# An antibody Fv against an SsgA family regulator

The target was an SsgA family sporulation and cell division regulator from Streptomycetaceae: MRIAQAGAACIPVPVPSVVPLVLRYDSEDPYAVVLDFPTAAAELSAPAAVGPEVAEGGEVSWRVSRELLWAGVRGPAGEGDFRLFPFDERLTELEFHHPLGVALALVGTADLRSFLSATADAVRPGTEHRHVHWPDTVEALLRIADS

The starting design was an antibody Fv: VH: QVQLQQSGPGLVKPSGTLSLTCAVSGASVSDPLQWSWVRQSPGRGLEWIGGIYGGGYTEYSPSLKSRVTMSVDQPKNQFSLHLTSVTAADTAVYYCARFGNRSSYWGQGTLVTVSS VL: DIQLTQSPSSLSVSVGDRVTITCRASQAILYYLAWYQQKPGKAPKLLLYAVSNLQSGVPSRFSGSGSGTDFTLTISSLQPEDFATYYCQHNYFGAFFGGGTKVEIK

Folding the sequences together gives this model.
């Protein structure tokens, strides 16, 4: 099952601007949410080694933890190159960290919650493993650990 | 319309525990903004003590971290400060506050004196 | 730890003067800087957020600028109600304040 929600984000620096944002979720990748910025903002691009995927026409995509997004709408949260926190009563700030800098985006907190609730209806938190095919080698290792 | 109302004793003995409570109306303490305590010694500047977010994330000032705890009471819509092992240096006006990047709301302030 | 150093610590000025207050961070802080005004016996009042954005109801004579580590609050023509103490604040995962600048009548 695939879920998408179209919306907008504010890129606050160097000069505030509003760009399209699409949130995507695939139940076959149940731990992750994809943030698509279909009209490129150079400020969201990262160095190629660890950054987002940049397509022809400048589209930018970020794959982030669903659990991290849910924590971040309630208070500061961060893991690796992605951090977020409540900016004000209505906005959540997303931070995409790279060795060469930080890319910032502001997103409606209600939009994030609405999308995350829709993903929870599709794949209940705590049942994600039922939507992932574990390799036989991982199953074998788990059986050894239990013995 | 968010209002913060402080309560707690204004006198604490040395080595005791300073305890203050902030009652929130017009908003929920579960709101995902920073619920904070700030103090100001007589004739001195503002010192942030720490903050707690509606989701439970906490951050304390490094200089006070070893003596500070904060908590949220969701049923009562309140949050609280506890500062242990107080000395005369902890005498100050204490404020509760809610911080966002585009707004702040403050309690009325409570003078707490540490004295025998 | 990020420390904020305000200067000057006090100013003696007249109505109509242009007032400039600086805030220096110990390391770069992006746009996570706010300015507060406090009058005696009152809680602080937010003036500017994100370096240069005026809070609703704040007069246009107040302005903010800066980037990186160096930030400035400017009052273009001081009014009688502007005599107060001003604080910068770094508001990223914490709410750390500068030491304050007292603006007094000459």
């Amino acid at each position: 099952m695939r879920i998408a929600q179209a919306g907008a984000a504010c890129i606050p620096v160097p000069v505030p601007s509003v760009v399209p944002l699409v949130l995507r979720y695939d139940s076959e990748d149940p731990y992750a949410v994809v943030l698509d910025f279909p009209t490129a903002a150079a400020e969201l691009s990262a160095p190629a080694a660890v950054g987002p995927e940049v397509a022809e026409g400048g589209e930018v995509s970020w794959r982030v933890s669903r659990e991290l997004l849910w924590a971040g709408v309630r208070g500061p949260a961060g893991e690796g190159d992605f951090r977020l926190f409540p900016f004000d009563e209505r906005l959540t700030e997303l931070e995409f960290h790279h060795p060469l800098g930080v890319a910032l985006a502001l997103v409606g907190t209600a939009d994030l919650r609405s999308f995350l609730s829709a993903t929870a209806d599709a794949v209940r938190p705590g049942t994600e493993h039922r939507h992932v095919h574990w390799p036989d080698t991982v199953e074998a290792l788990l059986r050894i650990a239990d013995s | 319309q968010v209002q913060l109302q402080q309560s707690g004793p204004g006198l604490v003995k040395p080595s005791g525990t300073l305890s203050l409570t902030c009652a929130v109306s017009g908003a929920s303490v579960s709101d995902p903004l920073q619920w904070s305590w700030v103090r100001q010694s007589p004739g001195r500047g503002l010192e942030w003590i720490g903050g707690i977010y509606g989701g439970g994330y906490t951050e304390y000032s490094p200089s006070l971290k070893s003596r500070v705890t904060m908590s949220v009471d969701q049923p009562k819509n309140q949050f609280s400060l506890h500062l242990t092992s107080v000395t005369a240096a902890d005498t100050a006006v204490y404020y509760c506050a809610r911080f966002g990047n585009r707004s702040s709301y403050w309690g009325q302030g409570t003078l707490v004196t540490v004295s025998s | 730890d990020i420390q904020l150093t305000q200067s000057p610590s006090s100013l003696s000025v007249s109505v109509g003067d242009r007032v400039t207050i600086t805030c220096r961070a110990s390391q770069a802080i992006l746009y996570y800087l706010a300015w507060y005004q406090q009058k005696p016996g009152k809680a602080p009042k937010l003036l500017l957020y994100a370096v240069s954005n005026l809070q609703s109801g704040v007069p246009s004579r107040f302005s903010g600028s800066g980037s990186g580590t160096d930030f400035t609050l400017t009052i273009s023509s001081l009014q009688p109600e502007d005599f107060a103490t001003y604080y910068c604040q770094h508001n990223y995962f914490g709410a750390f304040f500068g030491g304050g600048t007292k603006v007094e009548i000459k």

Binder residues are marked HC (heavy chain) or LC (light chain) and numbered sequentially along each chain; unmarked residues belong to the target. All structures and binding changes were predicted by a computational model, and none was measured.

The site combined strand residues Phe85, Pro86, Glu93, Glu95, Val102, Leu104 and Leu106 with helical Val73 and Arg74. Loops supplied Pro12, Val13, Gly75, Pro76, Phe87, Asp88 and Glu89. Each round tested swaps on the best design so far, the incumbent.

## 1. HC 54, HC 57 and LC 31

With HC p.Gly54Ile, HC p.Tyr57Arg and LC p.Tyr31Phe, predicted affinity fell steeply. No reliable pose emerged. HC Gly54 had grazed Arg74, HC Tyr57 had rested on Pro76, and LC Tyr31 had packed against Pro12, Phe87 and Leu104 while hydrogen-bonding to Glu93. Phenylalanine lacks the hydroxyl for that bond, although either HC swap could also have been responsible.

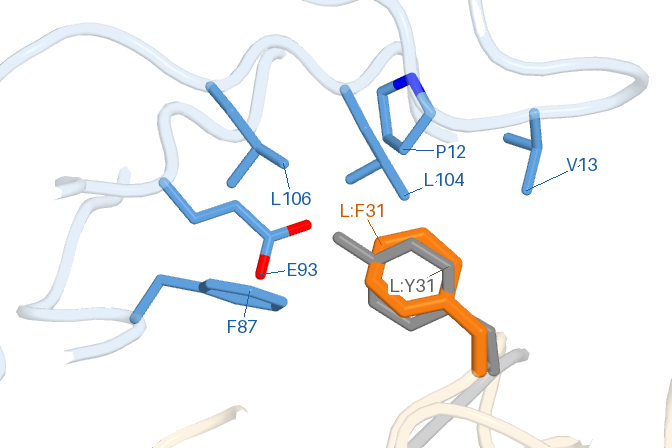
LC p.Tyr31Phe is overlaid on the earlier pose near Pro12, Phe87, Glu93 and Leu104, with the old side chain gray, the new one orange and target residues blue. Throughout, dashed lines are the polar contacts of just the one model drawn; the text counts only contacts that most of the models share.

## 2. HC 33 and HC 53

HC p.Leu33Asp and HC p.Tyr53His were together predicted to diminish binding greatly, leaving the pose uncertain. HC Leu33 had lain against Asp88 and Glu89, where another carboxylate would probably be repelled. Histidine also offered a smaller, more polar ring where HC Tyr53 had covered Gly75 and Pro76.

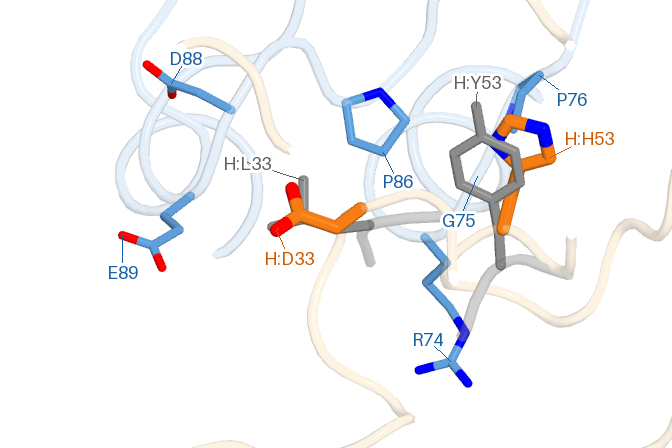
HC p.Leu33Asp and HC p.Tyr53His are superimposed on the earlier pose beside Gly75, Pro76, Asp88 and Glu89.

## 3. HC 102 and LC 92

Pairing HC p.Arg102Phe with LC p.Tyr92Asp caused a large fall in predicted affinity. The model could not place this variant confidently. HC Arg102 had formed a salt bridge with Asp88, which phenylalanine cannot do. LC Tyr92 had packed on Phe85 and hydrogen-bonded to Glu95, so aspartate there probably set acid against acid.

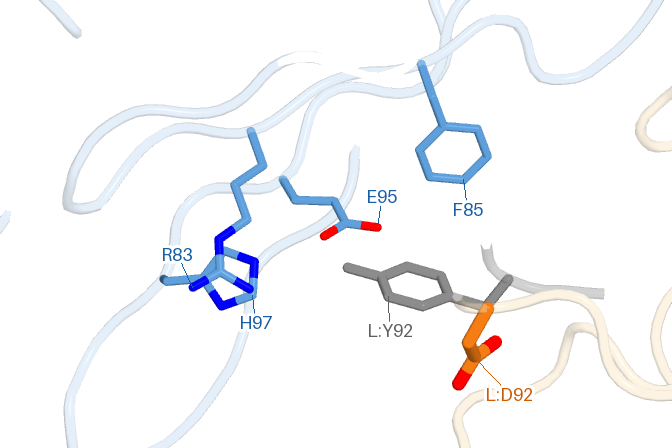
LC p.Tyr92Asp is overlaid on the earlier pose near Arg83, Phe85, Glu95 and His97.

## 4. HC 53, HC 57 and HC 102

After HC p.Tyr53Lys, HC p.Tyr57Val and HC p.Arg102Tyr, predicted affinity again fell sharply. Without a dependable pose, only the old contacts offered clues. The swaps removed both CDR-H2 rings from Pro76, and proline generally stacks well against aromatics. They also removed the positive charge facing Asp88.

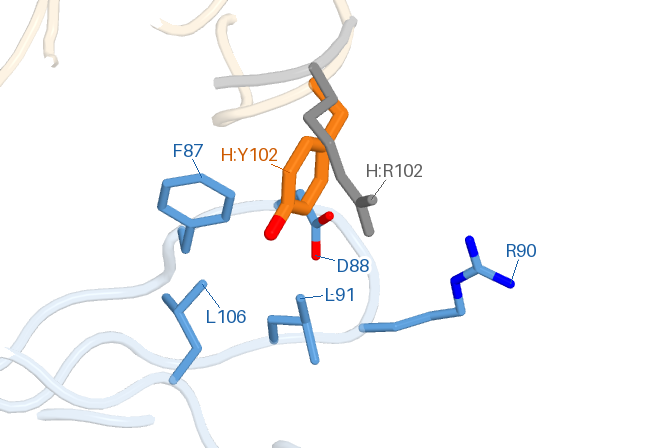
HC p.Arg102Tyr is superimposed on the earlier pose near Phe87, Asp88 and Arg90.

## 5. HC 33 and HC 101

The combination of HC p.Leu33Glu and HC p.Asn101Ala was predicted to diminish binding severely. Its pose was unresolved. As in round 2, an acid had been introduced beside Asp88 and Glu89, suggesting repulsion. Alanine could in principle keep the backbone hydrogen bond from HC Asn101 to Phe87, but offered less surface for packing.

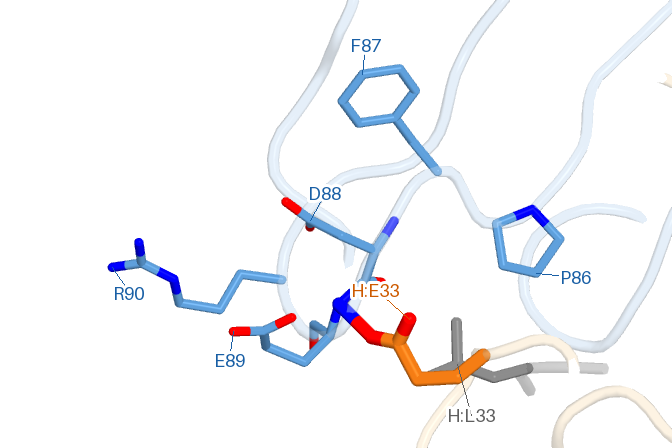
HC p.Leu33Glu is shown with Pro86, Phe87, Asp88 and Glu89.

## 6. HC 100, LC 32 and LC 92

With HC p.Gly100Thr, LC p.Tyr32Arg and LC p.Tyr92Lys, predicted affinity rose. The LC tyrosines had hydrogen-bonded to the strand glutamates; now LC Arg32 formed a salt bridge with Glu93, and LC Lys92 with Glu95. Both still packed on Phe85, so long basic side chains apparently suited this mixed acidic and aromatic surface.

HC Thr100 packed against Asp88, whereas glycine had only brushed Phe87, and HC Pro32 lost contact with Pro86. No swap could be credited alone, and all three entered the new incumbent.

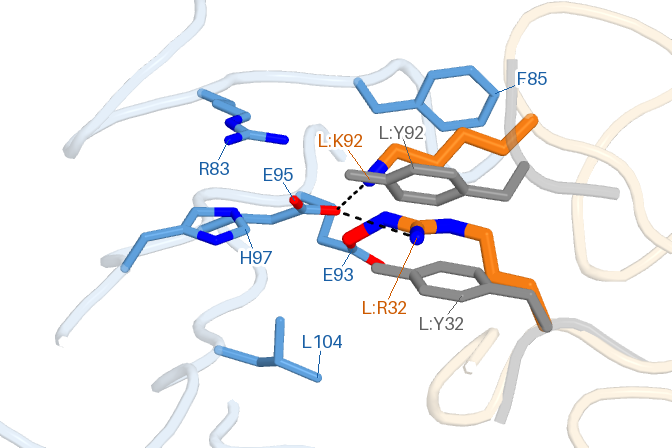
LC p.Tyr32Arg and LC p.Tyr92Lys are shown with Phe85, Glu93 and Glu95.

## 7. HC 98, LC 91 and LC 92

Predicted affinity fell heavily on introducing HC p.Arg98Ile, LC p.Asn91Ile and LC p.Lys92Ser. No convincing pose remained. HC Arg98 had paired with Glu89 and LC Lys92 with Glu95, so lost charge complementarity was a plausible cause. LC Asn91 had made no steady target contact.

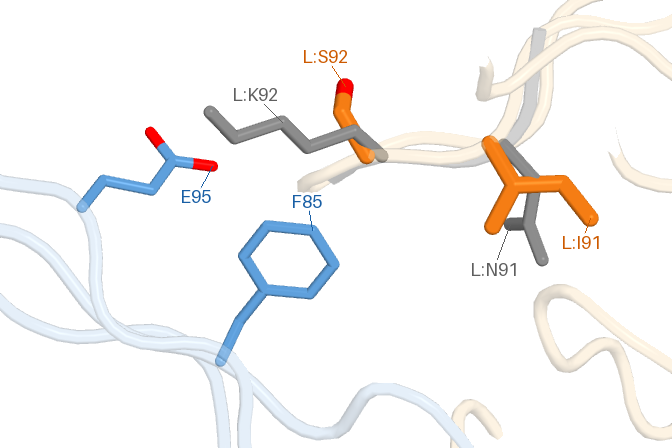
LC p.Lys92Ser and LC p.Asn91Ile are shown with Phe85 and Glu95.

## 8. HC 103 and LC 30

HC p.Ser103Asn with LC p.Leu30Ile was predicted to diminish binding. HC 103 only skimmed Glu89 in either form. LC Leu30 had packed on Leu104, but isoleucine met Val102 instead, and neighbouring LC Tyr31 lost Pro12. Branching closer to the backbone may have disturbed the fit of CDR-L1 on this hydrophobic patch.

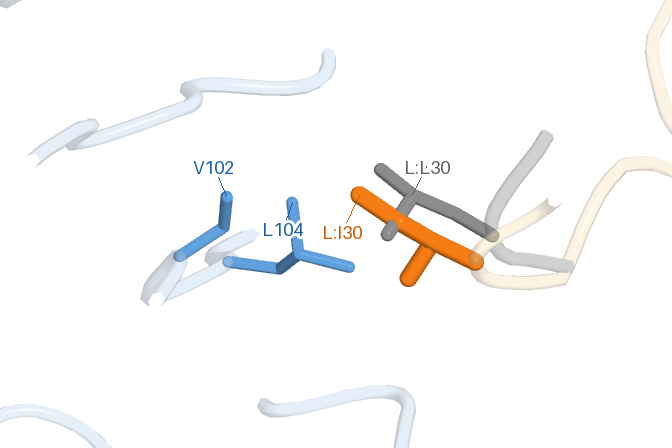
LC p.Leu30Ile is shown beside Val102 and Leu104.

## 9. HC 33 and HC 55

HC p.Leu33Ala with HC p.Gly55Ser was predicted to boost binding. Alanine gave up the leucine's contacts with Asp88 and Glu89, while serine packed on Arg74, which glycine had scarcely reached in the incumbent. HC Pro32 shifted from Val73 and Arg74 to Pro86, and HC Arg102 came near the like-charged Arg90.

Withdrawing a greasy side chain from the acids may have helped, as may the closer fit at Arg74. Both swaps were carried forward.

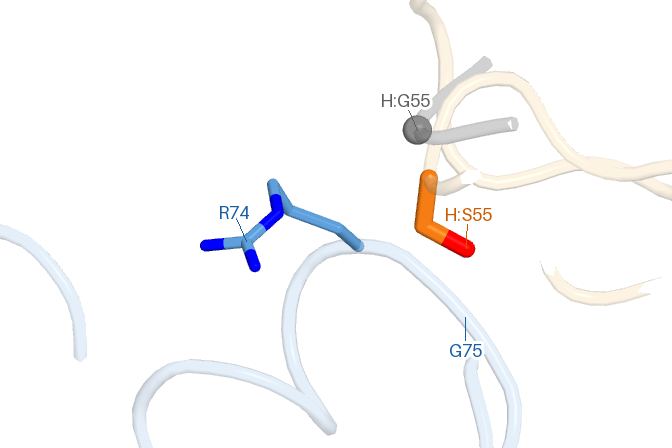
HC p.Gly55Ser is shown beside Arg74 and Gly75.

## 10. HC 32, HC 55 and LC 93

The swaps HC p.Pro32Ala, HC p.Ser55Lys and LC p.Phe93Tyr made predicted affinity fall. HC Ala32 kept Pro86 and added Arg74, while LC Tyr93 retained the packing on Pro76 and Phe85. HC Lys55, however, lost the serine's contact with Arg74, perhaps through charge repulsion. HC Asn101 also lost a hydrogen bond to the Phe87 backbone.

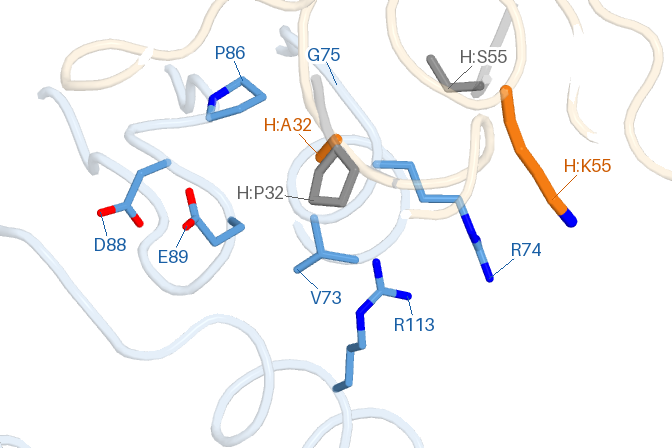
HC p.Pro32Ala and HC p.Ser55Lys are shown with Val73, Arg74, Gly75 and Pro86.

## 11. HC 101 and LC 30

When HC p.Asn101Gln accompanied LC p.Leu30Tyr, predicted affinity rose. Glutamine preserved the packing and backbone-to-backbone bond with Phe87, although it lacked the asparagine's additional bond to that backbone. Tyrosine covered Val102 and Leu104, as leucine had in the incumbent. Its broader ring may have fitted better, but the contacts did not explain the gain. This variant became the incumbent.

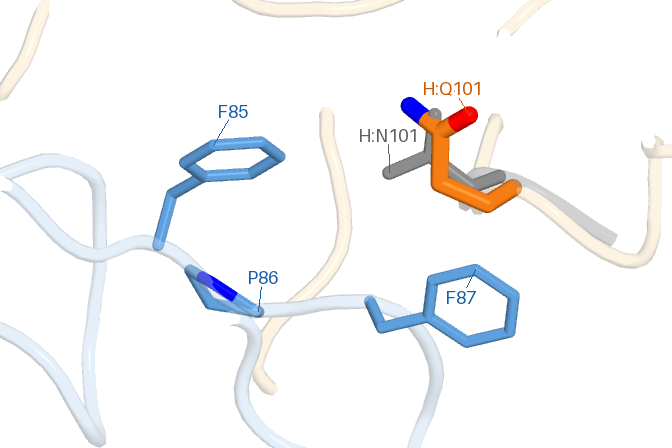
HC p.Asn101Gln is shown with Phe85, Pro86 and Phe87.

## 12. HC 32 and LC 93

Combining HC p.Pro32Ile and LC p.Phe93Glu was predicted to diminish binding drastically. Isoleucine packed on Pro86 just as proline had. LC Phe93 had lain against Pro76 and Phe85, whereas glutamate merely grazed Arg83 and Phe85. Losing that nonpolar packing seemed the likelier cause.

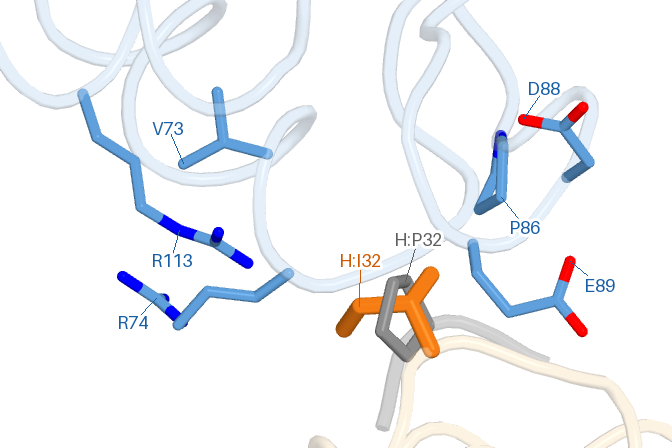
HC p.Pro32Ile is shown with Val73, Arg74 and Pro86.

## 13. HC 104, LC 93 and LC 95

A steep fall in predicted affinity followed HC p.Ser104Gly, LC p.Phe93Glu and LC p.Ala95Val. The model found no trustworthy pose. Of the replaced residues, only LC Phe93 had touched the target steadily, again implicating its ring, although the other swaps might have altered loop shape.

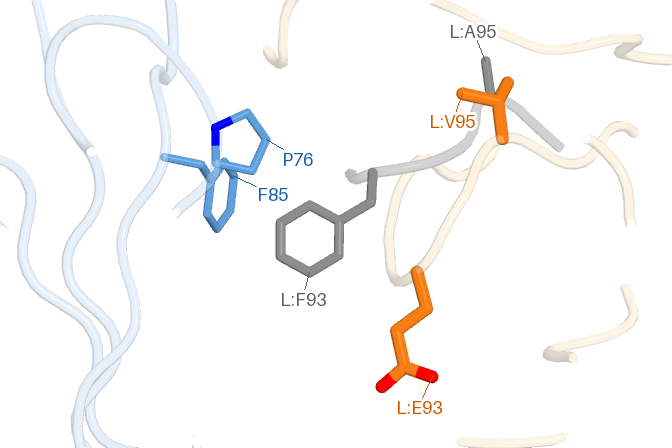
LC p.Phe93Glu and LC p.Ala95Val are overlaid on the earlier pose near Pro76 and Phe85.

## 14. HC 32, HC 34 and LC 93

With HC p.Pro32Ile, HC p.Gln34Met and LC p.Phe93Glu, predicted affinity fell far below the incumbent's. HC 32 stayed on Pro86, and HC 34 had no steady contact before or after. LC Glu93 formed a salt bridge with Arg83, but the former packing on Pro76 and Phe85 was gone, and LC Arg32 lost Phe85 too. The new ion pair apparently could not compensate.

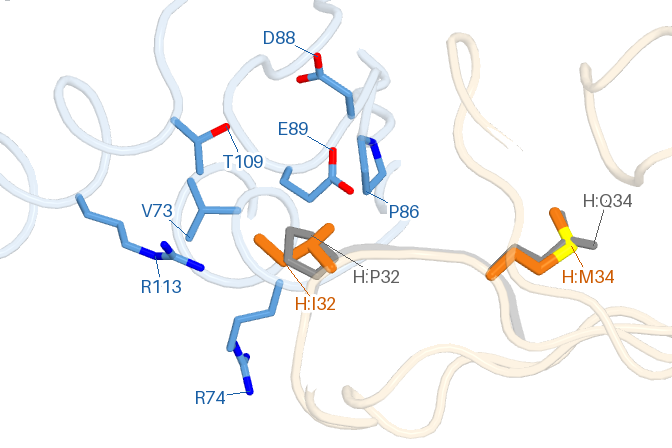
HC p.Pro32Ile and HC p.Gln34Met are shown with Arg74, Pro86, Asp88 and Glu89.

## 15. HC 32 and LC 51

HC p.Pro32Ile plus LC p.Val51Ile left predicted affinity essentially unchanged. HC 32 kept Pro86, and neither residue at LC 51 engaged the target steadily. HC Gln101 gained a hydrogen bond to Glu93 without evident net benefit. Isoleucine thus seemed tolerable at HC 32, but the incumbent stayed.

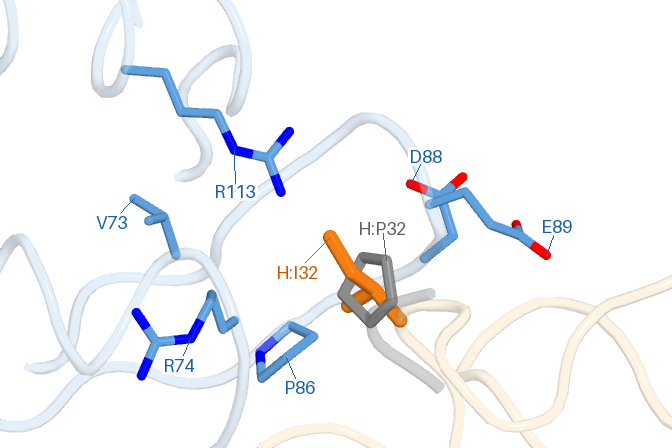
HC p.Pro32Ile is shown near Arg74, Pro86 and Glu89.

## 16. HC 32 and HC 34

Together, HC p.Pro32Ile and HC p.Gln34Met were predicted to diminish binding. Contacts gave no explanation, since HC 32 still met Pro86 and HC 34 still lacked a steady target partner. Round 14 differed only by LC p.Phe93Glu and fared considerably worse, which isolated that swap as harmful in this background.

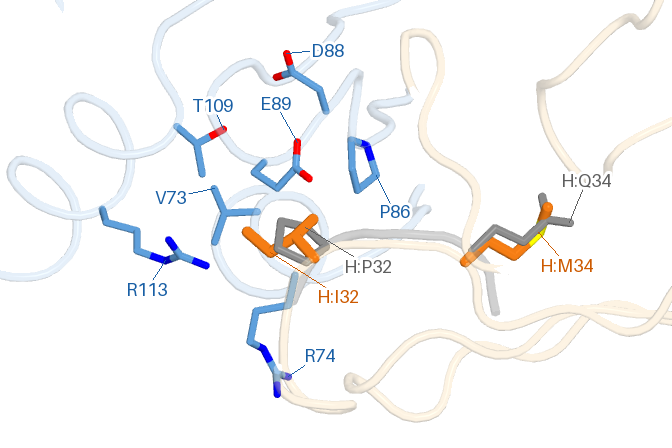
HC p.Pro32Ile and HC p.Gln34Met are shown near Val73, Arg74, Pro86 and Glu89.

## 17. HC 32, LC 31 and LC 32

On making HC p.Pro32Leu, LC p.Tyr31Arg and LC p.Arg32Ile, predicted affinity fell sharply. No pose could be assigned with confidence. HC Pro32 had touched Pro86, while LC Tyr31 had spanned Pro12, Val13, Phe87 and Leu104 and bonded to Glu93. LC Arg32 had bridged Glu93 and Glu95. Putting charge on the hydrophobic patch while removing it from the acids probably mismatched both.

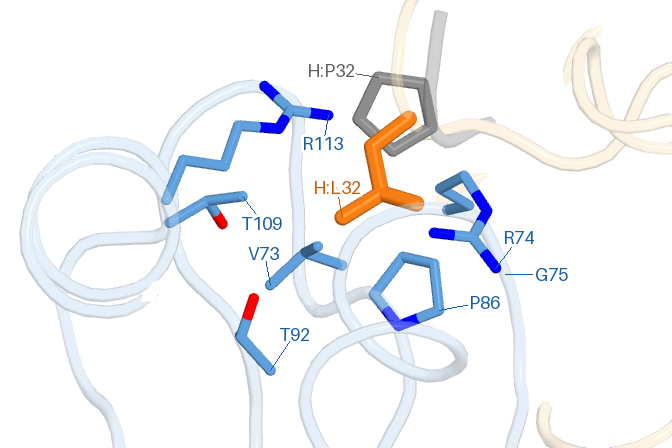
HC p.Pro32Leu is shown with Val73, Arg74 and Pro86.

## What the predictions favored

The best design came from round 11, with a confidently modelled interface and predicted affinity far above the start. It carried HC p.Leu33Ala, p.Gly55Ser, p.Gly100Thr and p.Asn101Gln, together with LC p.Leu30Tyr, p.Tyr32Arg and p.Tyr92Lys.

Its sequence was: VH: QVQLQQSGPGLVKPSGTLSLTCAVSGASVSDPAQWSWVRQSPGRGLEWIGGIYGSGYTEYSPSLKSRVTMSVDQPKNQFSLHLTSVTAADTAVYYCARFTQRSSYWGQGTLVTVSS VL: DIQLTQSPSSLSVSVGDRVTITCRASQAIYYRLAWYQQKPGKAPKLLLYAVSNLQSGVPSRFSGSGSGTDFTLTISSLQPEDFATYYCQHNKFGAFFGGGTKVEIK

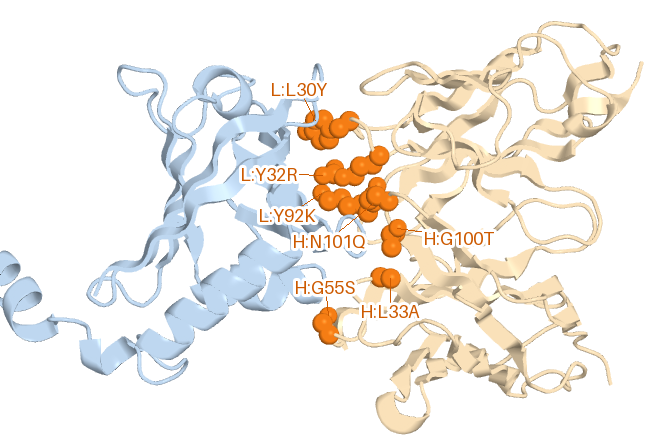
The final complex is shown with the target pale blue, the binder pale orange and side chains that differ from the start as orange spheres.

Although swaps were tested in groups, the predictions broadly favored positive charges facing the target's acids: HC Arg98 at Glu89, HC Arg102 at Asp88, and LC Arg32 and LC Lys92 at Glu93 and Glu95.

Nonpolar surfaces were best served by aromatic rings. HC Tyr53 and HC Tyr57 covered Pro76, LC Phe93 met Pro76 and Phe85, and LC Tyr30 covered Val102 and Leu104. LC Tyr31 combined broad packing with a hydrogen bond to Glu93. Small residues suited HC 33, HC 55 and HC 100, while HC Gln101 held Phe87 through packing and backbone bonding.

The predictions argued against acids at HC 33 or LC 92, lysine at HC 55 beside Arg74, and removing the basic partners of the target's acids. The clearest swap to avoid was glutamate in place of the ring at LC 93, even when it gained a salt bridge.